# Substitutions in a minibinder against Leucine-rich repeats and IQ motif containing 3

The surface this binder covers is a row of strands with their neighbouring loops, where hydrophobic side chains lie beside lysines and arginines. It belongs to Leucine-rich repeats and IQ motif containing 3 from Clupeocephala, and the sequence here may be just one domain of that protein.

Target sequence: RCNGNVTSYLFEFFNEKDLKDILMVRLSSLLLKSLDQIGSCRALRICILADNFLTRIEALMECTRLVKLDLKGNQIVQLPDASCWSHLTELQLLYLHDNNISTWNNIKGLSGCLNLTALTLYDTPLSLKKSYRHCLVNSIWSLKALDNFVISDEEIIQKWSLPIRFKAMNQHLCVKIILIC

Starting minibinder, 67 residues: MTREELKEEFMENLEDYLKEYEEHGFVVIVVDDLIDIFPPANAPEDFKAIEATKEEFVEALVEVYLN

Backbone model:
Amino acid sequence: RCNGNVTSYLFEFFNEKDLKDILMVRLSSLLLKSLDQIGSCRALRICILADNFLTRIEALMECTRLVKLDLKGNQIVQLPDASCWSHLTELQLLYLHDNNISTWNNIKGLSGCLNLTALTLYDTPLSLKKSYRHCLVNSIWSLKALDNFVISDEEIIQKWSLPIRFKAMNQHLCVKIILIC
Amino acid sequence: MTREELKEEFMENLEDYLKEYEEHGFVVIVVDDLIDIFPPANAPEDFKAIEATKEEFVEALVEVYLN
């Protein structure tokens, strides 16, 4: 079924009255265009909607328990205002890469995300601006990782002596992810 | 130890394995059953971000231990 909205997929698995109990949604690559009743998922902690055709995400601002929000690979241009994002007090992970965000004004609402720890915005027109990384790091003080890399410092890495296990773990987990995708 | 006993041991000690990443400059974020790990900015180029469930992470630990 190609309705392009989240509600039809939610009702395949849940009664309308049970939406408030959903903790995680994973609806990637489903040609979704609309979030319609996702805001009824008031307990939602993890929302993964990668590789759809979403342009407006305001409905997600009702999901105040969100901790991880993955919106990569959509058509988002403008983010909601800071007053909306300030309600998401538990939000730590926000993936927005491969979207159509082009100006600083498009993301100024992220100033309301006081606990945001990791953010991606690469592969957007905004990421092509001069001093892009510097401006974001100085604008979102809670951030520890931007575009999949830690926001600090080179000196620890100069003495790189990682357990061999770390490289093996990365190979196993990355290969598994690639094969799935 | 059997493979299943190894899984149980690694799951019981998962926090220690994740802390080891943090001690080496990685950022680790755990949300319920999901783990996101980000490498330091000047890590070797073949290091990539990890997104895995706790079970997937433990299975990888088992494979690495046995091989």
């Amino acid at each position: 079924r190609c309705n392009g909205n989240v509600t039809s997929y939610l009702f395949e698995f849940f009664n309308e009255k049970d939406l408030k109990d959903i903790l995680m949604v994973r609806l990637s690559s489903l040609l979704l265009k609309s979030l319609d009743q996702i805001g009824s998922c008031r307990a939602l902690r993890i929302c993964i909607l990668a590789d759809n055709f979403l342009t407006r995400i305001e409905a997600l601002m009702e999901c105040t328990r969100l901790v991880k929000l993955d919106l990569k690979g959509n058509q988002i241009v403008q983010l909601p205002d800071a007053s909306c994002w300030s309600h998401l007090t538990e939000l730590q992970l926000l993936y927005l890469h491969d979207n159509n965000i082009s100006t600083w004004n498009n993301i100024k609402g992220l100033s309301g995300c006081l606990n945001l720890t990791a953010l991606t915005l690469y592969d957007t027109p905004l990421s092509l601006k001069k001093s892009y990384r510097h401006c974001l790091v100085n604008s979102i003080w809670s951030l520890k990782a931007l575009d999949n890399f830690v926001i600090s410092d080179e000196e620890i890495i100069q003495k790189w002596s990682l357990p061999i296990r770390f490289k093996a773990m990365n190979q196993h987990l990355c290969v598994k992810i690639i094969l799935i995708c | 130890m059997t493979r299943e006993e190894l899984k149980e041991e690694f799951m019981e000690n998962l926090e220690d394995y994740l802390k080891e990443y943090e001690e080496h400059g990685f950022v680790v974020i755990v949300v319920d059953d999901l783990i996101d790990i980000f490498p330091p900015a000047n890590a070797p180029e073949d290091f990539k971000a990890i997104e895995a469930t706790k079970e997937e992470f433990v299975e990888a630990l088992v494979e690495v231990y046995l091989n």

At the start, the binder lays its own strands across this surface, while its helices and parts of its loops meet a stretch near the target's C-terminus, including target Trp160, Phe166 and Leu173. All structures and effects on binding here are computed, so treat them as presumably sensible estimates and not as measurements. Every substitution is in the binder, and each mutant is built on and compared with the current lead, initially the starting design.

## 1. Glutamate 20 to leucine, asparagine 42 to aspartate

Changing glutamate 20 to leucine and asparagine 42 to aspartate is predicted to impair binding. In the lead, Glu20 on the first helix forms a salt bridge with target Arg165 and rests on target Phe166, while the binder's loop residue Asn42 meets target Ile157. The mutant cannot be placed reliably, so its contacts are unknown. Losing the salt bridge or putting a charge beside an isoleucine could each be responsible.

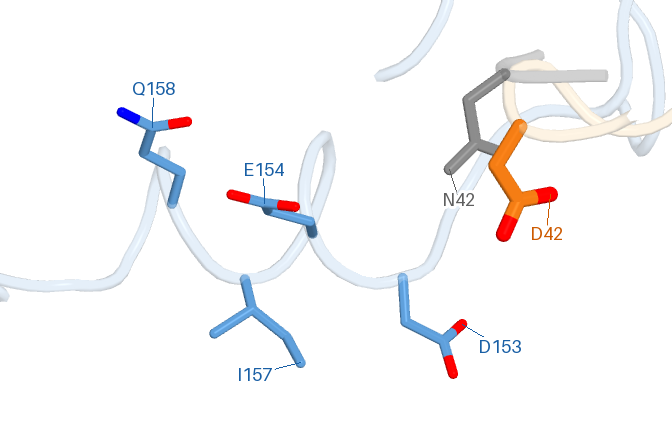
Asparagine 42 to aspartate near target Asp153, Glu154 and Ile157, with the old side chain gray, the new one orange and target residues blue. Here and below, any dashes link polar atoms that lie close in one sampled model; the description keeps to bonds found in a majority of the models.

## 2. Tyrosine 17 to phenylalanine, tyrosine 21 to leucine

With tyrosine 17 to phenylalanine and tyrosine 21 to leucine, the predicted effect is neutral, and the lead stays. On the first helix, Tyr17 grazes target Arg165 and Tyr21 lies against target Phe166, but neither replacement holds a contact. Binder Glu20 also loses its salt bridge, and binder His24 leaves target Pro163 and Phe166. These helix contacts therefore seem to contribute little, which weakens the salt bridge explanation for mutant 1.

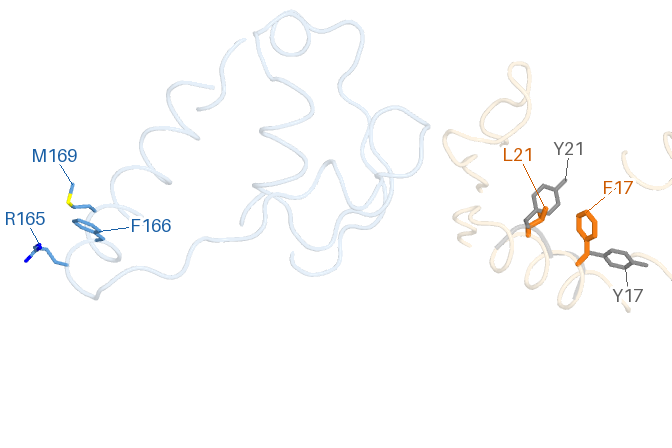
Tyrosine 17 to phenylalanine and tyrosine 21 to leucine, with target Arg165, Phe166 and Met169.

## 3. Leucine 34 to tryptophan, proline 44 to phenylalanine

Leucine 34 to tryptophan plus proline 44 to phenylalanine leaves predicted binding about the same. On the second strand, Trp34 keeps leucine's contact with target Ile46 and also reaches target Ile48. Loop position 44 trades target Trp160 for Leu162, while binder Asp46 and Phe47 let go of target Lys167. Gains and losses may cancel, and neither substitution is kept.

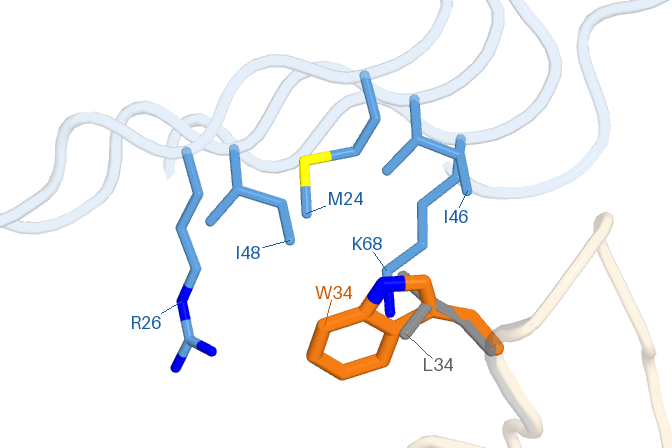
Leucine 34 to tryptophan, with target Met24, Ile46 and Ile48.

## 4. Glutamate 56 to arginine, alanine 60 to serine

The pairing of glutamate 56 to arginine with alanine 60 to serine is computed to be neutral and is not adopted. Both sit on the second helix. Arg56 settles against target Leu173, which glutamate only brushes, and Ser60 keeps alanine's contacts with target Met169, His172 and Leu173. Serine is probably small enough to fit the same space.

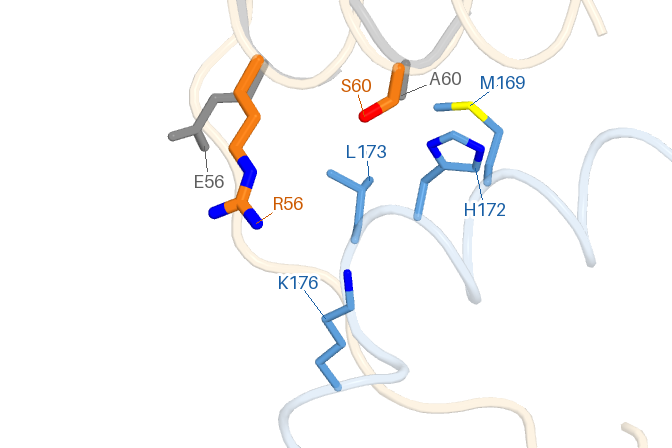
Glutamate 56 to arginine and alanine 60 to serine, with target Met169, His172 and Leu173.

## 5. Glutamate 56 to aspartate

On its own, glutamate 56 to aspartate makes no appreciable difference to predicted binding, so the lead is unchanged. Either acid only skims target Leu173. Together with the arginine result, this suggests a peripheral position where neither length nor charge matters much.

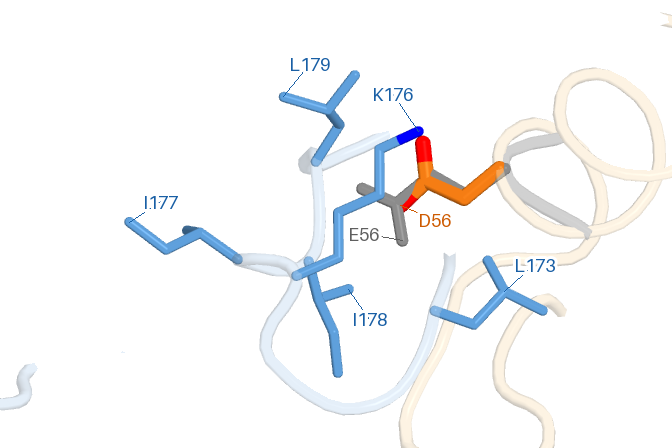
Glutamate 56 to aspartate, with target Leu173, Lys176 and Ile177.

## 6. Glutamate 51 to serine, phenylalanine 57 to tryptophan

For glutamate 51 to serine with phenylalanine 57 to tryptophan, the predicted effect is negative. In the lead, Glu51 on the third strand pairs with target Lys68 and Lys72 and touches target Tyr95, despite the like charge of target Asp70 nearby. Phe57 on the second helix sits against target Met169 and Leu173. The mutant has no trustworthy bound arrangement to inspect. Serine cannot replace the salt bridges and tryptophan may crowd its surroundings, but the two effects cannot be separated.

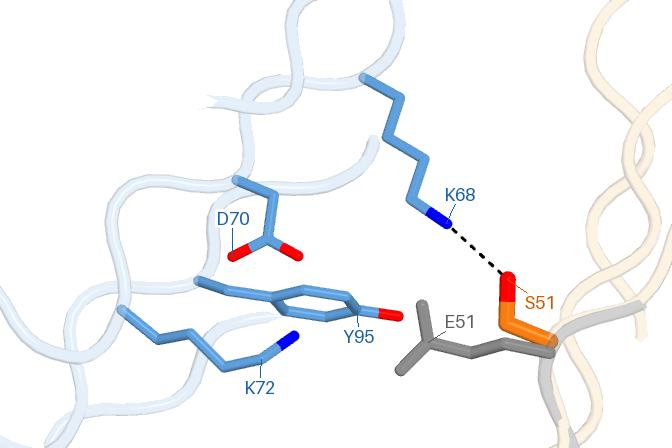
Glutamate 51 to serine, with target Lys68, Asp70, Lys72 and Tyr95.

## 7. Histidine 24 to asparagine, alanine 49 to phenylalanine

Changing histidine 24 to asparagine and alanine 49 to phenylalanine is predicted to improve binding, and this mutant becomes the current lead. Asn24 on the first helix gives up histidine's contacts with target Leu162, Pro163 and Phe166, and binder Phe26 also leaves that phenylalanine. In the loop, Phe49 keeps alanine's contact with target Asn148 and adds target Tyr95. Aromatic packing is a tempting explanation, but removing the histidine could matter just as much.

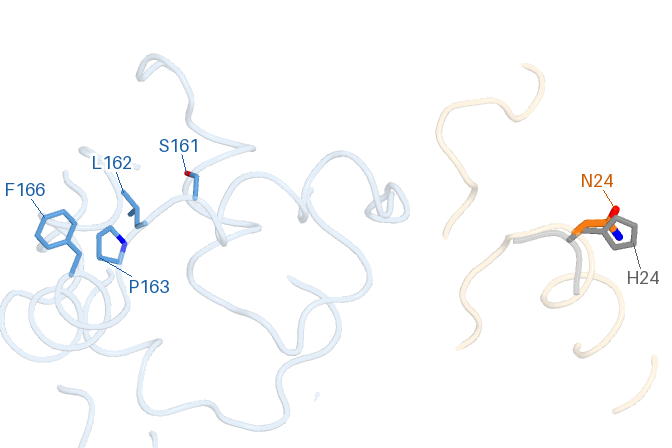
Histidine 24 to asparagine, with target Leu162, Pro163 and Phe166.

## 8. Glutamate 23 to lysine, isoleucine 29 to valine

Glutamate 23 to lysine combined with isoleucine 29 to valine is computed to be favorable, and both are carried forward. Position 23 on the first helix has no lasting target contact with either charge. On the first strand, Ile29 touches target Leu93 and Thr117, whereas the smaller Val29 touches only the leucine. The contacts do not explain the gain.

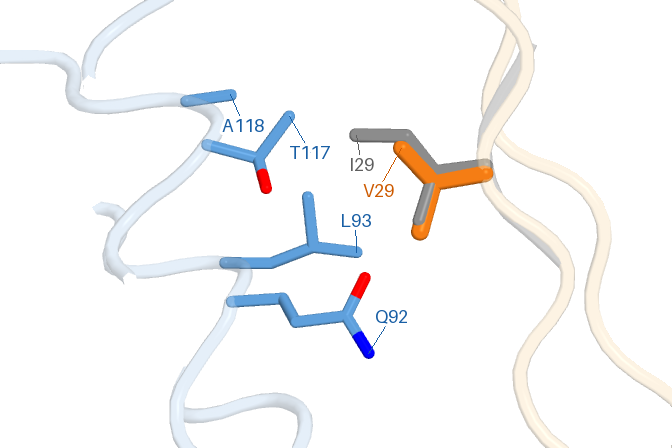
Isoleucine 29 to valine, with target Gln92, Leu93 and Thr117.

## 9. Proline 39 to alanine, proline 40 to aspartate

Together, proline 39 to alanine and proline 40 to aspartate have a negative predicted effect. Ala39 preserves the backbone hydrogen bond to target Val150 but loses proline's packing against target Phe149. Position 40 only grazes those two residues before and after. New contacts elsewhere, including binder Ala41 on target Phe149, do not compensate. Prolines restrict the backbone, so removing both may leave this loop too flexible.

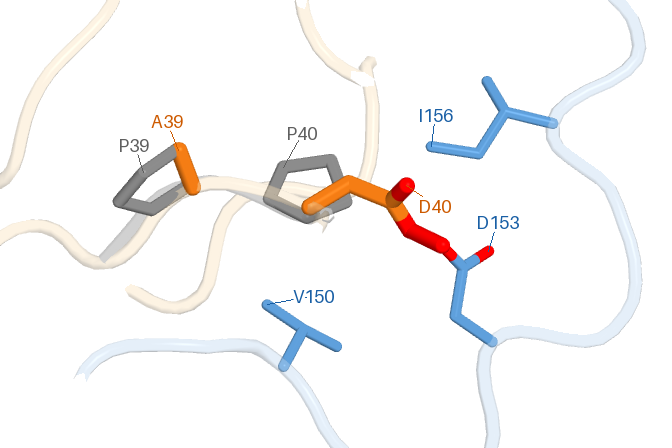
Proline 39 to alanine and proline 40 to aspartate near target Val150, Asp153 and Ile156, with the old binder overlaid on the new pose.

## 10. Alanine 60 to leucine

The predicted effect of alanine 60 to leucine is positive, and Leu60 joins the lead. By now this second-helix position has no stable contact with the target, and leucine creates none. Binder Asp32 even loses its contact with target Ile46. Leucine might help the binder's own helix packing, but the interface offers no explanation.

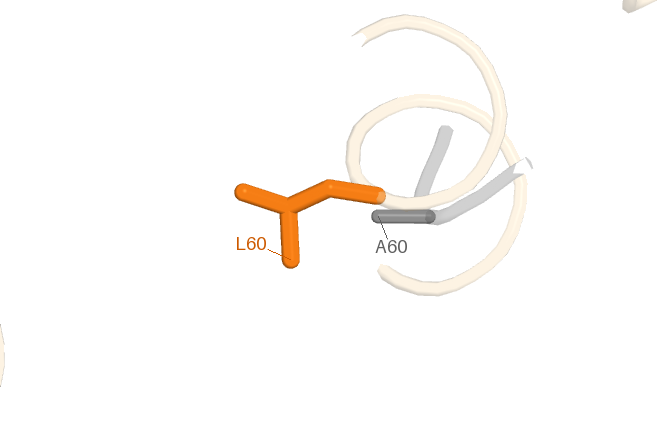
Alanine 60 to leucine, with no target residue near enough to be drawn.

## 11. Valine 31 to proline

Valine 31 to proline is computed to be unfavorable. Val31 on the first strand rests on target Ile46 and Val67. Proline leaves the isoleucine and lies against target Val67, Lys68 and Leu93, while binder Val29 and Asp32 pick up contacts. Touching more residues is evidently not enough. Proline lacks a backbone NH and suits strands poorly, so it may distort this one.

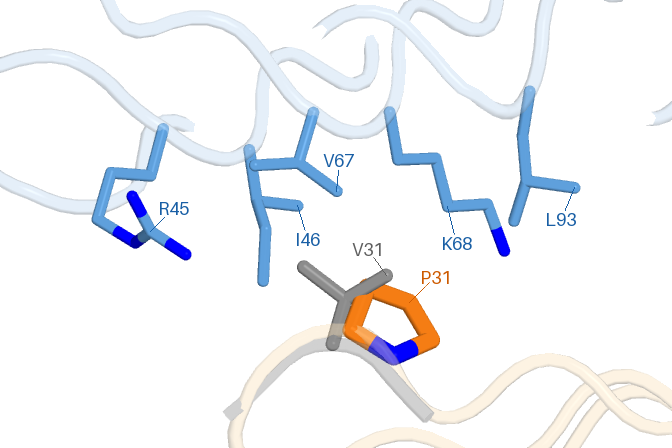
Valine 31 to proline, with target Ile46, Val67, Lys68 and Leu93.

## 12. Valine 29 to alanine, aspartate 32 to isoleucine

A mutant carrying valine 29 to alanine and aspartate 32 to isoleucine has a negative predicted effect on binding. Ala29 still reaches target Leu93, though with less hydrophobic surface to offer. In the loop, Ile32 contacts target Leu23, Arg45 and Ile46, but cannot make aspartate's salt bridge to that arginine. The lost charge pair, the smaller strand residue or both may outweigh the added packing.

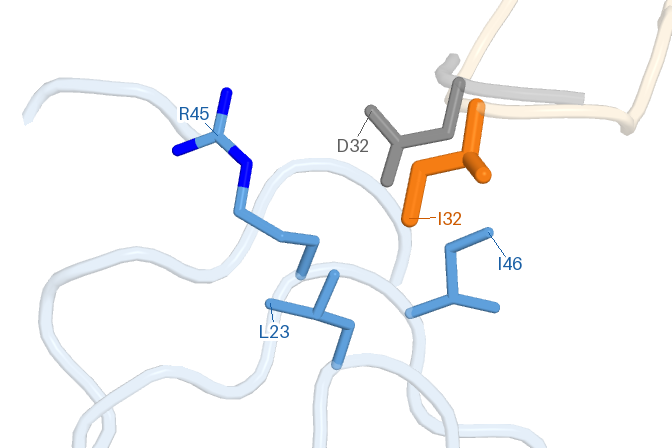
Aspartate 32 to isoleucine, with target Leu23, Arg45 and Ile46.

## 13. Asparagine 24 to lysine, phenylalanine 49 to alanine

Asparagine 24 to lysine together with phenylalanine 49 to alanine is predicted to improve binding, making this the current lead. Neither residue at position 24 holds on to the target. Restoring Ala49 keeps the contact with target Asn148 and releases target Tyr95, which binder Glu51 now touches again. Binder Val29 also gains target Gln92. The ring introduced in mutant 7 thus appears dispensable, although neither mutant separates position 49 from position 24.

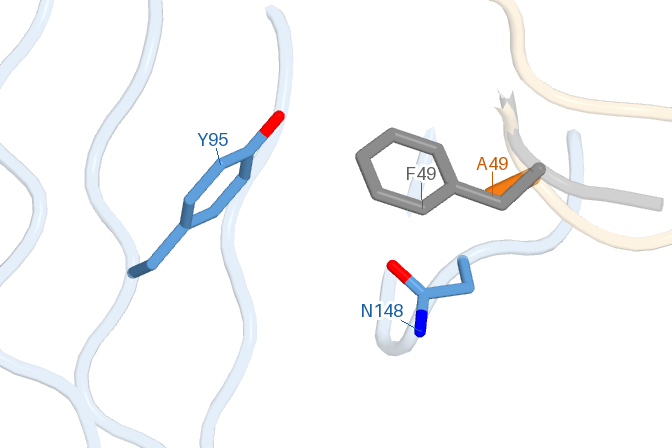
Phenylalanine 49 to alanine, with target Tyr95 and Asn148.

## 14. Phenylalanine 26 to tryptophan, aspartate 36 to asparagine

The combination of phenylalanine 26 to tryptophan and aspartate 36 to asparagine is computed to be strongly unfavorable. Either ring at loop position 26 merely brushes target Val150. On the second strand, Asp36 forms a salt bridge with target Lys68, hydrogen bonds to target Tyr95 and lies against target Leu93. Neutral Asn36 keeps the leucine contact, but offers the lysine only a hydrogen bond and loses the tyrosine.

Binder Phe38 and Glu51 also leave target Tyr95, and Glu51 exchanges target Lys72 for Arg26. This suggests that the aspartate organizes its neighbourhood, though a cost from tryptophan cannot be excluded.

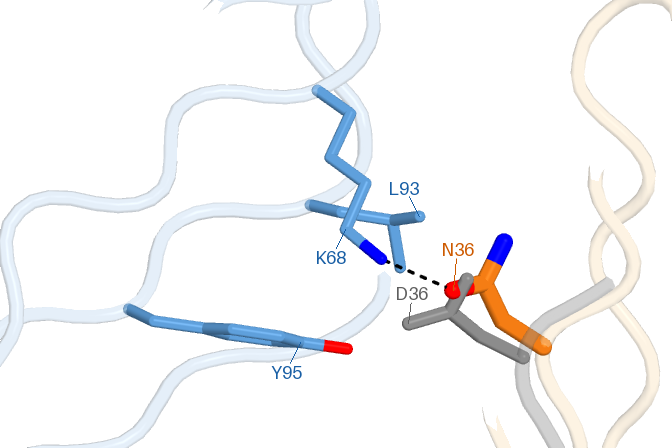
Aspartate 36 to asparagine, with target Lys68, Leu93 and Tyr95.

## 15. Aspartate 36 to phenylalanine, alanine 49 to tyrosine

Aspartate 36 to phenylalanine plus alanine 49 to tyrosine is predicted to impair binding severely. Phe36 lies against target Lys68 and Leu93, but supplies neither aspartate's salt bridge nor its hydrogen bond. Position 49 swaps its contact with target Asn148 for a hydrogen bond to target Tyr95, from which binder Phe38 again separates. That new bond apparently cannot replace the arrangement around the aspartate.

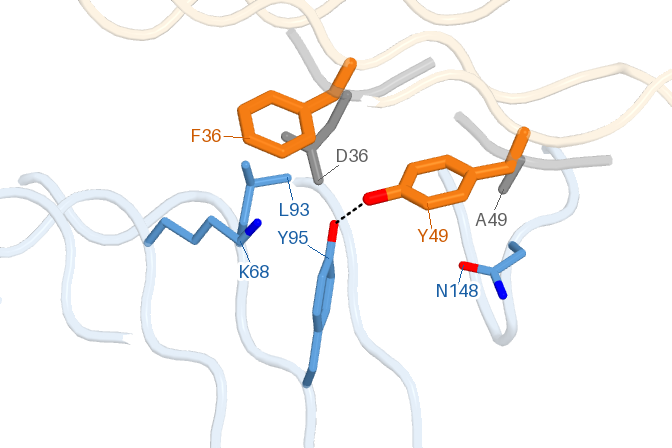
Aspartate 36 to phenylalanine and alanine 49 to tyrosine, with target Lys68, Leu93, Tyr95 and Asn148.

## 16. Valine 31 to phenylalanine

For valine 31 to phenylalanine, the predicted effect is strongly negative. The ring keeps valine's contacts with target Ile46 and Val67 and extends to target Arg45. Binder Asp32 loses both its packing and its salt bridge with that arginine, and binder Val29 leaves target Gln92. The extra bulk probably displaces a useful charge pair next door.

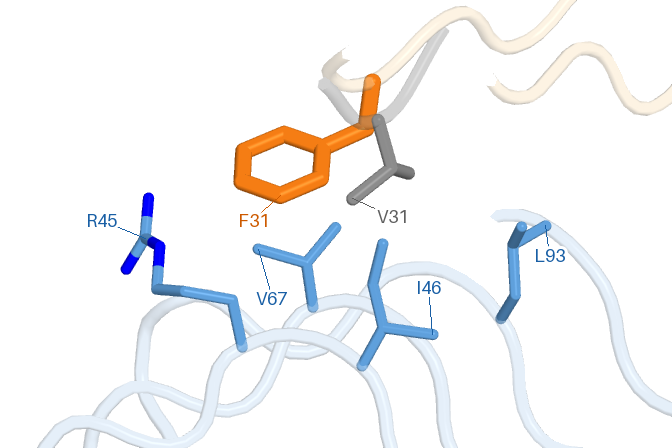
Valine 31 to phenylalanine, with target Arg45, Ile46 and Val67.

## 17. Proline 39 to methionine

Proline 39 to methionine is computed to be about neutral, so the lead keeps proline. Met39 retains the packing against target Phe149 and the backbone hydrogen bond to target Val150. It adds both kinds of contact with target Asn148, while binder Val29 loses target Gln92. Proline itself seems unnecessary here, so mutant 9 may reflect alanine's small size or the change at position 40.

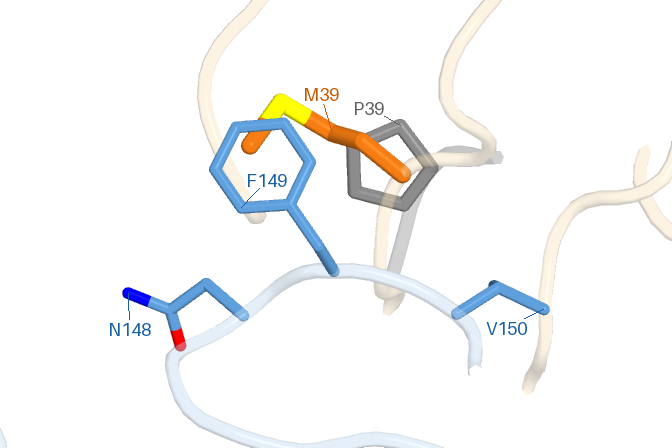
Proline 39 to methionine, with target Asn148, Phe149 and Val150.

## 18. Leucine 34 to phenylalanine, aspartate 36 to glutamate

Changing leucine 34 to phenylalanine and aspartate 36 to glutamate is predicted to impair binding greatly. Phe34 adds target Met24 to the existing contact with target Ile46, and Glu36 reproduces aspartate's interactions. However, the binder shifts: its Phe38 and Glu51 come off target Tyr95, and its Val29 off target Gln92. Since mutant 3 tolerates tryptophan at position 34, the longer acid is the likelier cause, although that comparison involves an earlier lead.

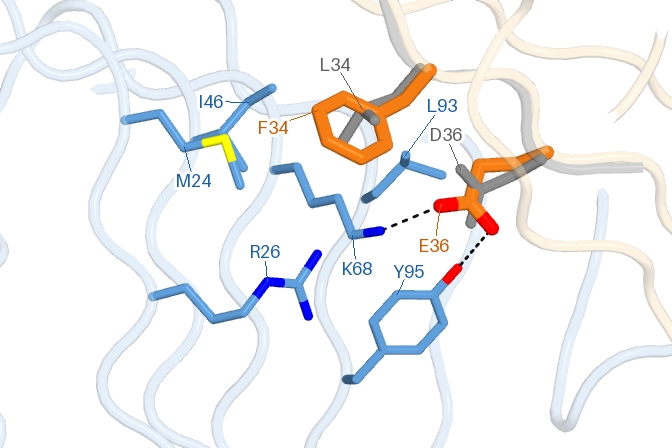
Leucine 34 to phenylalanine and aspartate 36 to glutamate near target Met24, Ile46, Lys68 and Tyr95, with the old binder overlaid on the new pose.

## The final design and what the predictions favor

Mutant 13 is the best design overall, with a confidently modelled interface and far better predicted binding than the start. Its net substitutions are glutamate 23 to lysine, histidine 24 to lysine, isoleucine 29 to valine and alanine 60 to leucine.

Final sequence: MTREELKEEFMENLEDYLKEYEKKGFVVVVVDDLIDIFPPANAPEDFKAIEATKEEFVELLVEVYLN

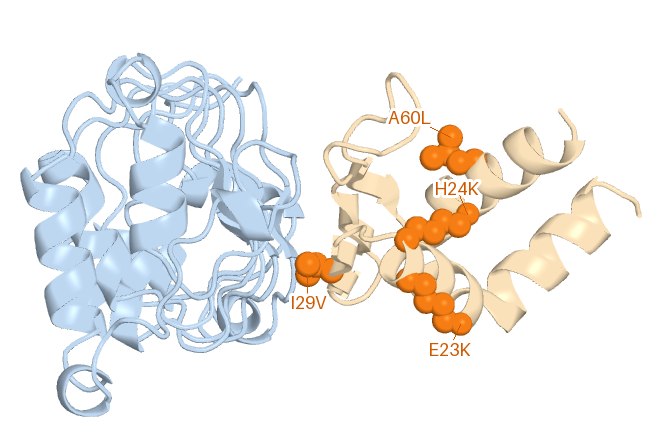
The final complex, with the target pale blue, the binder pale orange and side chains that differ from the start as orange spheres.

Of the changed residues, only Val29 touches the target, and the original contacts with the target's C-terminal stretch are absent from the final interface. The predictions favor a compact footprint made by the binder's strands and loops. Its hydrophobic part uses modest aliphatic side chains: Val27 on target Lys144 and Val150, Val29 on target Gln92, Leu93 and Thr117, and Val31 and Leu34 around target Ile46. Binder Phe38, never varied, lays its ring among target Leu93, Tyr95, Ala118, Ala145 and Asn148. Binder position 39 accepts proline or methionine, covering target Phe149 while its backbone bonds to target Val150.

The predictions also favor acids facing the target's basic residues: Asp32 for target Arg45, Asp36 for target Lys68, and Glu51 for target Lys68 and Lys72. These acids change only in double mutants, so their individual importance is inferred. The case is strongest for the short aspartate at position 36, because every mutant replacing it has far poorer predicted binding and separates binder Phe38 from target Tyr95. On this evidence, avoid removing those charges, lengthening the acid at position 36, replacing prolines 39 and 40 together, or putting proline or a bulky ring at position 31, even when the change adds contacts.